Engineer: The target is an ArsR family transcriptional regulator from an unclassified Microbacterium.

Target sequence: MSDLDSLRATAHPIRLRLLSLTTGAAMSAAEAARDLGVSQASASYHFRVLERAGLVRVVEVVKVRGGEAKRYRHESSAQPFDVDAPHERLPLEDRQLYVEALVDELRRRSALRIDGPALSTDAELWIAPELWRRVVHHIGQATTVLHAGAQRPRTPGTVPVSMTLSMFPLRKP

Starting minibinder: MTAEELLAELRRELEKYGTPKQVKEESELLEAAYRALRRRGMSEEKTFAFLRDMANDAIALIR

Computed backbone of the complex, before any changes:
């Protein structure tokens, strides 16, 4: 599975929400549909798209009334970050769709913000490549910890949080 | 080596370069990272390597 297929699979607000939802716990399409307020058919379809892209894996099959239910888990965001991993670049149109999905989710979550520890920053900077690489690596490690620490939604003692992060070099003018 | 021993070692390294506040914050993050990665099933060997890598980055950015 290529990075291009993975990025295309994330270019949808519902699929981003499914990835988040299954980071802390495995879920069936029925469970995810109830949590997101979408139809089970829709959740099932989007899980299949994510599974084909390698972004979720079936980790359990359980007996339910009328058959079996697959339970999906998103695991890759909790793996050690590798700043040197090769990437394919999305064509411009696909990058725009991904950015639109990120903006849609950020807009939705921003309306839910409450007081507490928070970070808000934005920058377009000219940085030495070595410093840039080290910062990206450091932040990547912190995001791995955050994803690894994620638990099942509404677990006692946890709070919901929002993180949207996109860091990349730019073409020189 | 135990997790407690590694975390103490990494704290001592951070103390060479960071303010008390920086050391406290990074040490707490390293401890939380250990628990999260281990709970998720990462082997102790890989978790130790990850923590050392995190601490080295923190030190390099402080300096």
């Amino acid at each position: 599975m290529s990075d291009l297929d993975s990025l295309r699979a994330t270019a949808h607000p519902i699929r981003l929400r499914l990835l988040s939802l299954t980071t802390g716990a495995a879920m069936s399409a029925a469970e995810a549909a109830r949590d997101l307020g979408v139809s089970q058919a829709s959740a099932s379809y989007h899980f299949r798209v994510l599974e084909r892209a390698g972004l979720v894996r079936v980790v359990e099959v359980v007996k339910v009334r009328g058959g079996e239910a697959k339970r999906y888990r998103h695991e890759s965001s909790a793996q050690p970050f590798d700043v040197d991993a090769p990437h394919e670049r999305l064509p411009l149109e696909d990058r725009q769709l991904y950015v639109e999905a990120l903006v849609d989710e950020l807009r939705r979550r921003s309306a839910l913000r409450i007081d507490g520890p928070a970070l808000s920053t934005d920058a377009e900077l000219w940085i030495a490549p070595e410093l840039w690489r080290r910062v990206v690596h450091h932040i990547g490690q912190a995001t791995t910890v955050l994803h690894a620490g994620a638990q099942r939604p509404r677990t006692p003692g946890t709070v919901p949080v929002s993180m949207t992060l996109s860091m990349f070099p730019l073409r020189k003018p | 080596m135990t997790a407690e021993e590694l975390l103490a070692e990494l704290r001592r390294e951070l103390e060479k370069y960071g303010t008390p506040k920086q050391v406290k914050e990074e040490s707490e993050l390293l401890e939380a990272a250990y628990r999260a990665l281990r709970r998720r099933g990462m082997s102790e060997e890989k978790t130790f390597a990850f923590l050392r890598d995190m601490a080295n980055d923190a030190i390099a950015l402080i300096r």

Analyst: All structures and outcomes here are computed predictions, with no laboratory measurement behind them.

Engineer: Are D57S and A60F in the binder predicted to improve on the starting design?

Analyst: Yes, and this becomes the incumbent, our best design so far. In binder helix 3, D57 forms a salt bridge with target R134 and hydrogen bonds with H137 and H138; serine keeps only a bond to H138. F60 lies against R134, as alanine did. Its broad ring may cover the arginine well enough to outweigh the lost bridge, but neither substitution is tested alone.

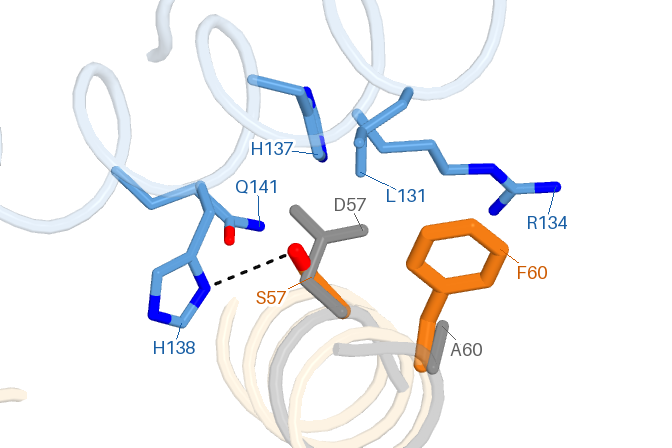
D57S and A60F near target R134, H137 and H138, with old side chains gray, new ones orange and target residues blue. In every panel, a dashed line is a polar contact in that particular model; the discussion ignores those that don't recur across predictions.

Engineer: Suppose E26F, L37F and M54F were present. Would the binder be poorer?

Analyst: No, it is predicted to be better, and all three carry forward. In binder helix 2, F26 reaches target H138 where glutamate had no steady contact, and F37 settles against T144, V145 and A148 where leucine only grazed the surface. In helix 3, F54 adds H138 and A142 to methionine's contacts with Q141 and V145. Together, the rings probably bury more of this target helix.

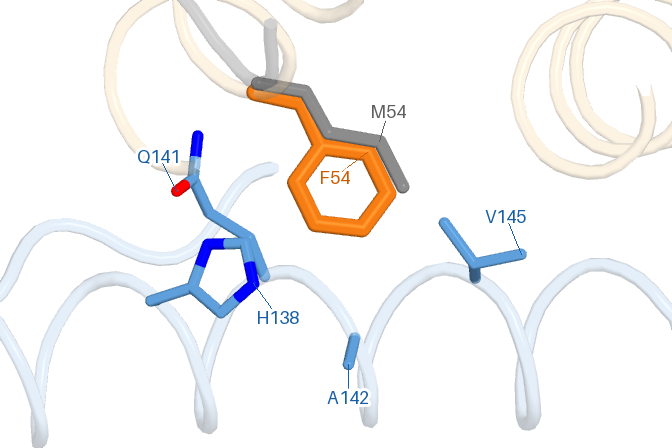
M54F beside target H138, Q141, A142 and V145.

Engineer: What would happen to binding with R40L and D53E?

Analyst: It is predicted to weaken, so the incumbent stays. Binder R40, in helix 2, hydrogen-bonds to the backbone of target T23 and touches A78 and A148. Leucine retains only A148. In helix 3, D53 bonds to target H137 and Q141, while the longer glutamate holds only H137. Either loss could matter.

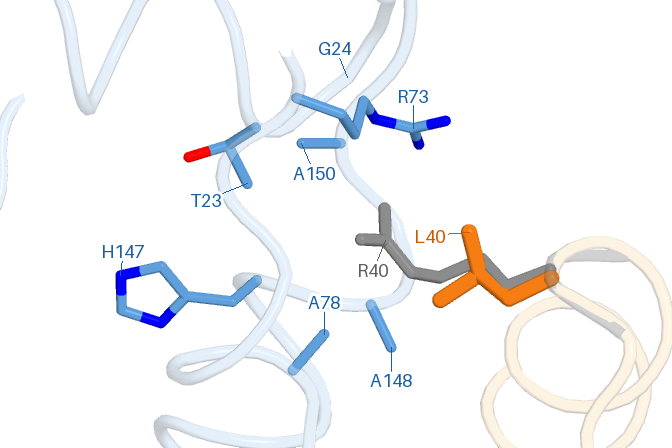
R40L among target T23, R73, A78 and A148.

Engineer: Are R40N and F60V predicted to improve on the incumbent?

Analyst: No, they are a step backward. Binder N40 replaces an awkward like-charge approach to target R73 with a hydrogen bond, but gives up T23, A78 and A148. Arginine's reach may be worth the repulsion. V60 still meets target R134, though with less surface to offer than a ring.

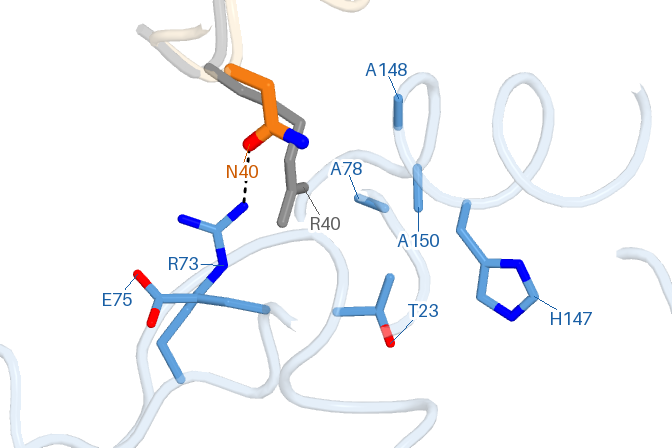
R40N near target T23, R73, A78 and A148.

Engineer: Would D53E with L61G make a poorer binder?

Analyst: Yes, far poorer in the prediction. Binder E53 again keeps target H137 and loses Q141. Glycine removes L61's contact with target H138, and binder F26 loses that histidine too. Glycine also tends to destabilize helices, so the end of helix 3 may loosen.

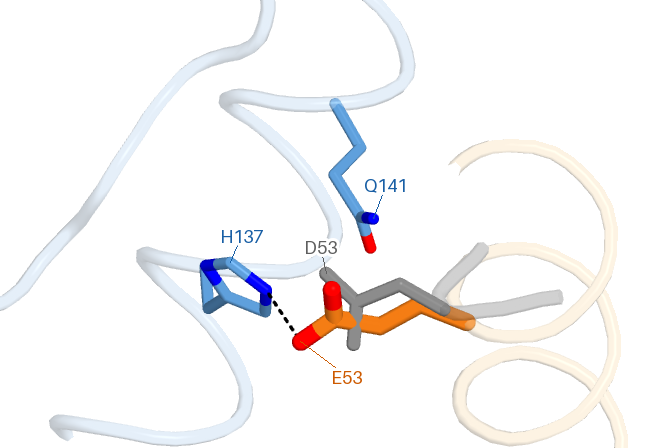
D53E beside target H137 and Q141.

Engineer: Suppose F37W and F54A were introduced. What would happen?

Analyst: Predicted binding falls sharply, and the binder cannot be placed reliably. Both original rings rest against target V145 and its neighbors. Tryptophan might crowd that patch and alanine might leave a hollow, but there are no dependable new contacts to confirm either idea.

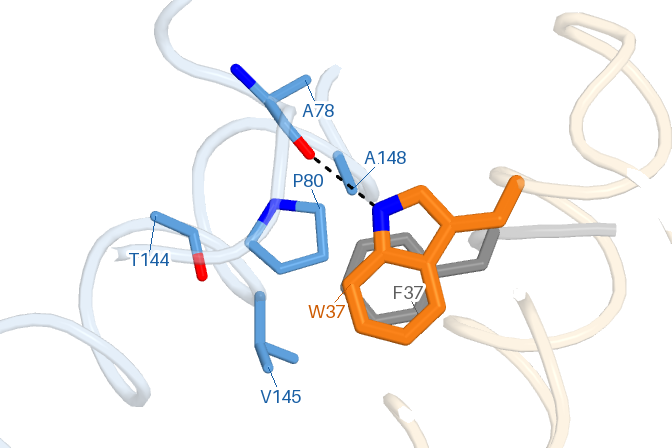
F37W with target T144, V145 and A148.

Engineer: Do E25N and E31R improve on the incumbent?

Analyst: Yes, they are a predicted improvement, and both are kept. Neither position in binder helix 2 touches the target steadily before or after, so contacts don't explain the gain. The binder becomes less negatively charged, which might affect its own fold.

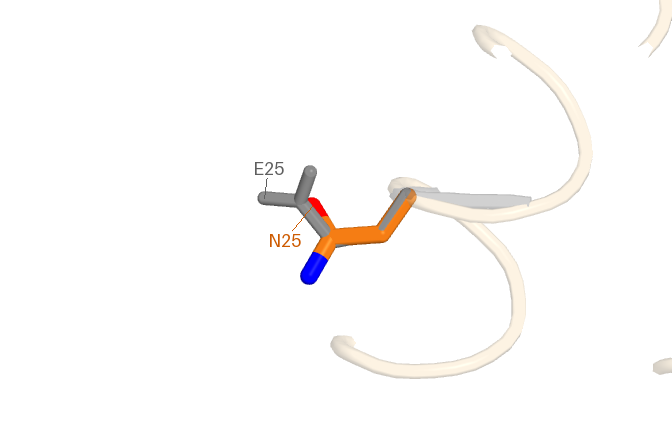
E25N, with no target residue close enough to be drawn.

Engineer: With F50M and F54Y, would the binder be poorer?

Analyst: Yes, predicted binding is much poorer. F50, in binder helix 3, spans target P80, Q141, T144 and V145. Methionine loses V145, and binder K46 also lets go of target Q79 and P80. Y54 keeps phenylalanine's partners, although its hydroxyl may be costly to bury. The pair leaves the cause unresolved.

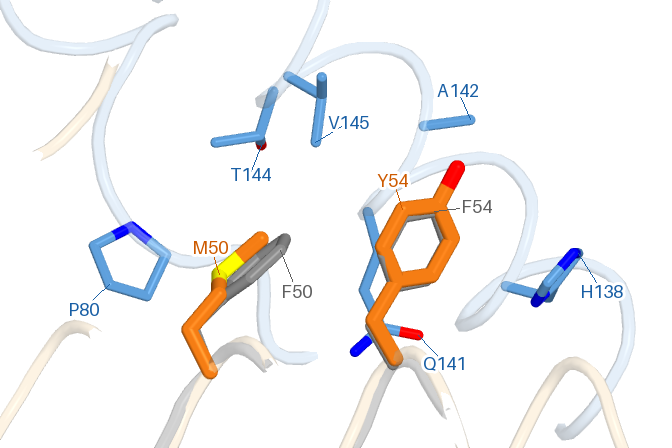
F54Y and F50M against target P80, H138, Q141, T144 and V145.

Engineer: What would R39M, F54R and L61I do to binding?

Analyst: It is expected to weaken greatly, with no trustworthy arrangement of the complex. In the incumbent, binder R39 only brushes target G149 and Q151, while L61 meets H138. I suspect F54R, which brings a charge to the nonpolar A142 and V145, but the other substitutions could contribute.

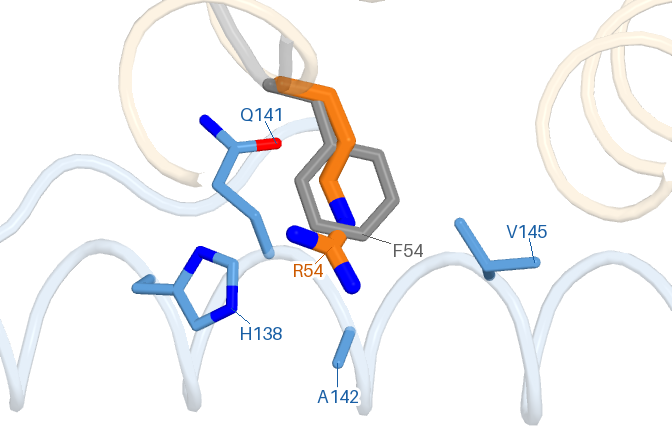
F54R by target H138, Q141, A142 and V145.

Engineer: Are F54M, S57G and F60A predicted to beat the incumbent?

Analyst: No, they are a large step backward. Binder M54 holds only target V145, G57 loses serine's hydrogen bond to H138, and A60 scarcely reaches R134. Successive turns of binder helix 3 thus lose contact together, which probably explains the size of the drop.

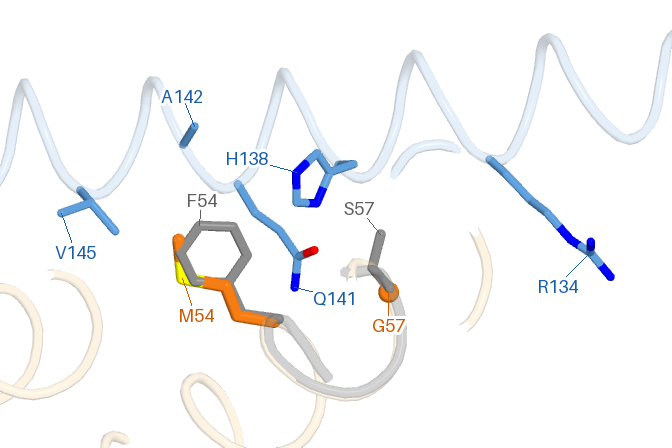
F54M and S57G near target H138, Q141, A142 and V145.

Engineer: Would F54L with F60A leave a poorer binder?

Analyst: Yes, a far poorer one by prediction. Binder L54 touches only target Q141, A60 has no steady partner, and F37 loses V145. Leucine is hydrophobic, but it apparently cannot cover the same surface as a flat ring.

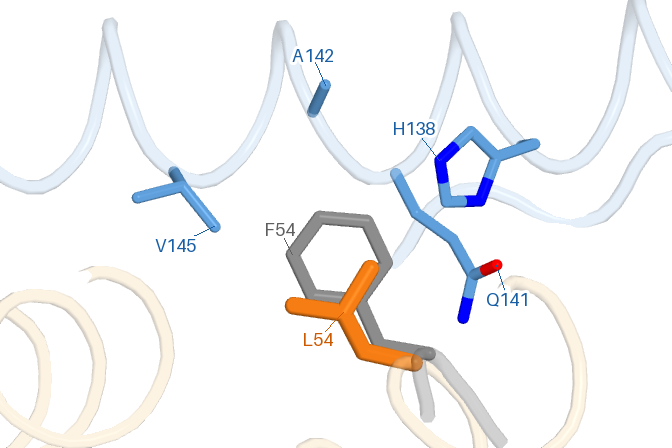
F54L facing target H138, Q141, A142 and V145.

Engineer: Suppose N25G, T47V and F60A were introduced. How would binding respond?

Analyst: It is predicted to weaken. Binder positions 25 and 47 have no steady target contact either way. A60 only skims target R134, and binder F37 again loses V145. The drop is smaller than in the rounds combining F60A with a replacement of F54, suggesting that F54 matters in its own right.

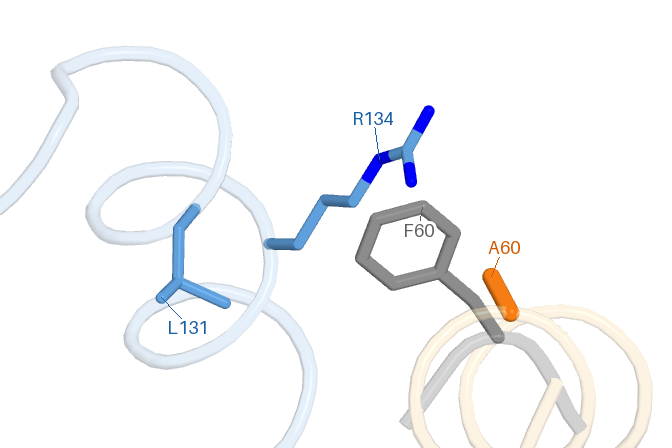
F60A near target L131 and R134.

Engineer: Would F37A, S57Q and F60Y be an improvement?

Analyst: No, the prediction is far worse and yields no credible binding position. Alanine removes the binder ring covering target T144, V145 and A148, and glutamine may be too long for serine's place beside H138. Tyrosine's own effect at R134 cannot be separated from these.

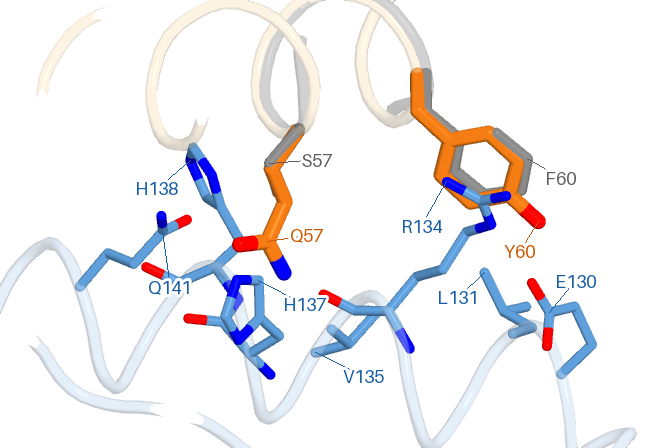
S57Q and F60Y laid onto the earlier design's pose, near target R134, H137 and H138.

Engineer: Suppose A58Y and F60W were present. Would the binder be poorer?

Analyst: No, it is predicted to be better and becomes the incumbent. In binder helix 3, Y58 presses against target H138, which alanine hardly reached. W60 keeps R134 and extends to L131. Both add aromatic surface, so they may share the gain.

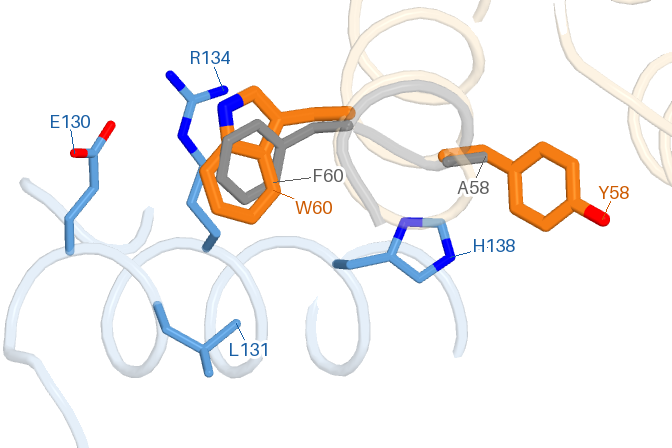
F60W and A58Y beside target L131, R134 and H138.

Engineer: What would happen with D53T and F54S?

Analyst: Predicted binding weakens greatly. Binder T53 touches target H137 but loses aspartate's hydrogen bonds to it and Q141. Small, polar S54 only grazes H138 and Q141, leaving A142 and V145 behind. Binder F37 also loses V145, hinting that the rings at 37 and 54 support each other.

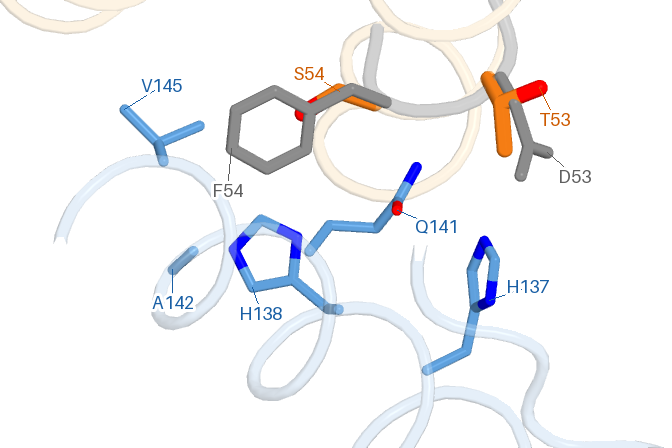
F54S and D53T with target H137, H138, Q141 and V145.

Engineer: Are F50R, W60Y and L61M predicted to improve on the incumbent?

Analyst: No, they are a large step backward. Binder R50 keeps target P80 and hydrogen-bonds to T144, but loses Q141 and V145. Y60 bonds to R134 but gives up L131, while M61 shifts from H138 to V135. Elsewhere, binder R39 gains a bond to target Q151, but F37 loses T144 and M42 loses P80. The new hydrogen bonds apparently cannot repay the lost packing.

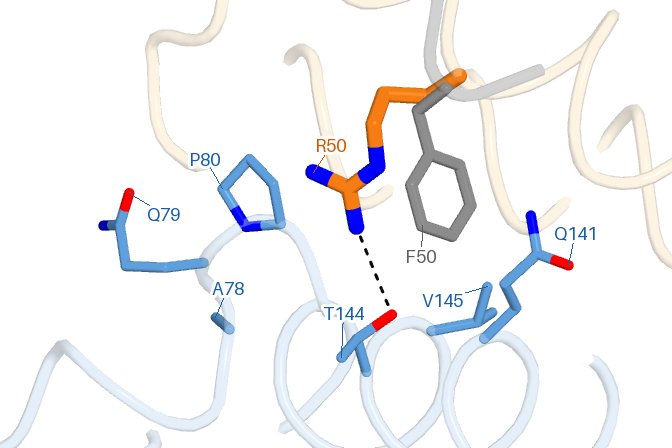
F50R near target P80, Q141, T144 and V145.

Engineer: Which design comes out best?

Analyst: The incumbent from the A58Y and F60W round. It carries E25N, E26F, E31R, L37F, M54F, D57S, A58Y and A60W, and is predicted to bind far better than the start, with a confidently modelled interface.

Final sequence: MTAEELLAELRRELEKYGTPKQVKNFSELLRAAYRAFRRRGMSEEKTFAFLRDFANSYIWLIR

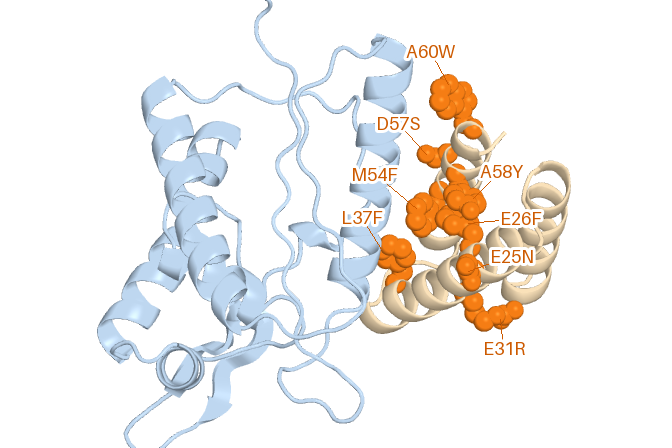
The whole final complex, with the target pale blue, the binder pale orange and side chains that differ from the start as orange spheres.

Engineer: What does this target want from a binder?

Analyst: The predictions favor aromatic coverage of the target helix running from L131 to A148. Binder F37, F50 and F54 surround target V145, with small A33 and A36 meeting V145 and A148, and M42 joining F50 at P80. Binder F26, F54, Y58 and L61 gather around target H138, while a large ring at 60 covers R134 and, as tryptophan, L131.

The favored polar contacts are binder D53 to target H137 and Q141, compact S57 to H138, and long R40 to the T23 backbone.

The predictions discourage shrinking the rings, putting charge at 50 or 54, and trading packing for hydrogen bonds. Every variant replacing F54 fares far worse, even with tyrosine. Since substitutions always come in groups, these preferences are inferences from recurring patterns.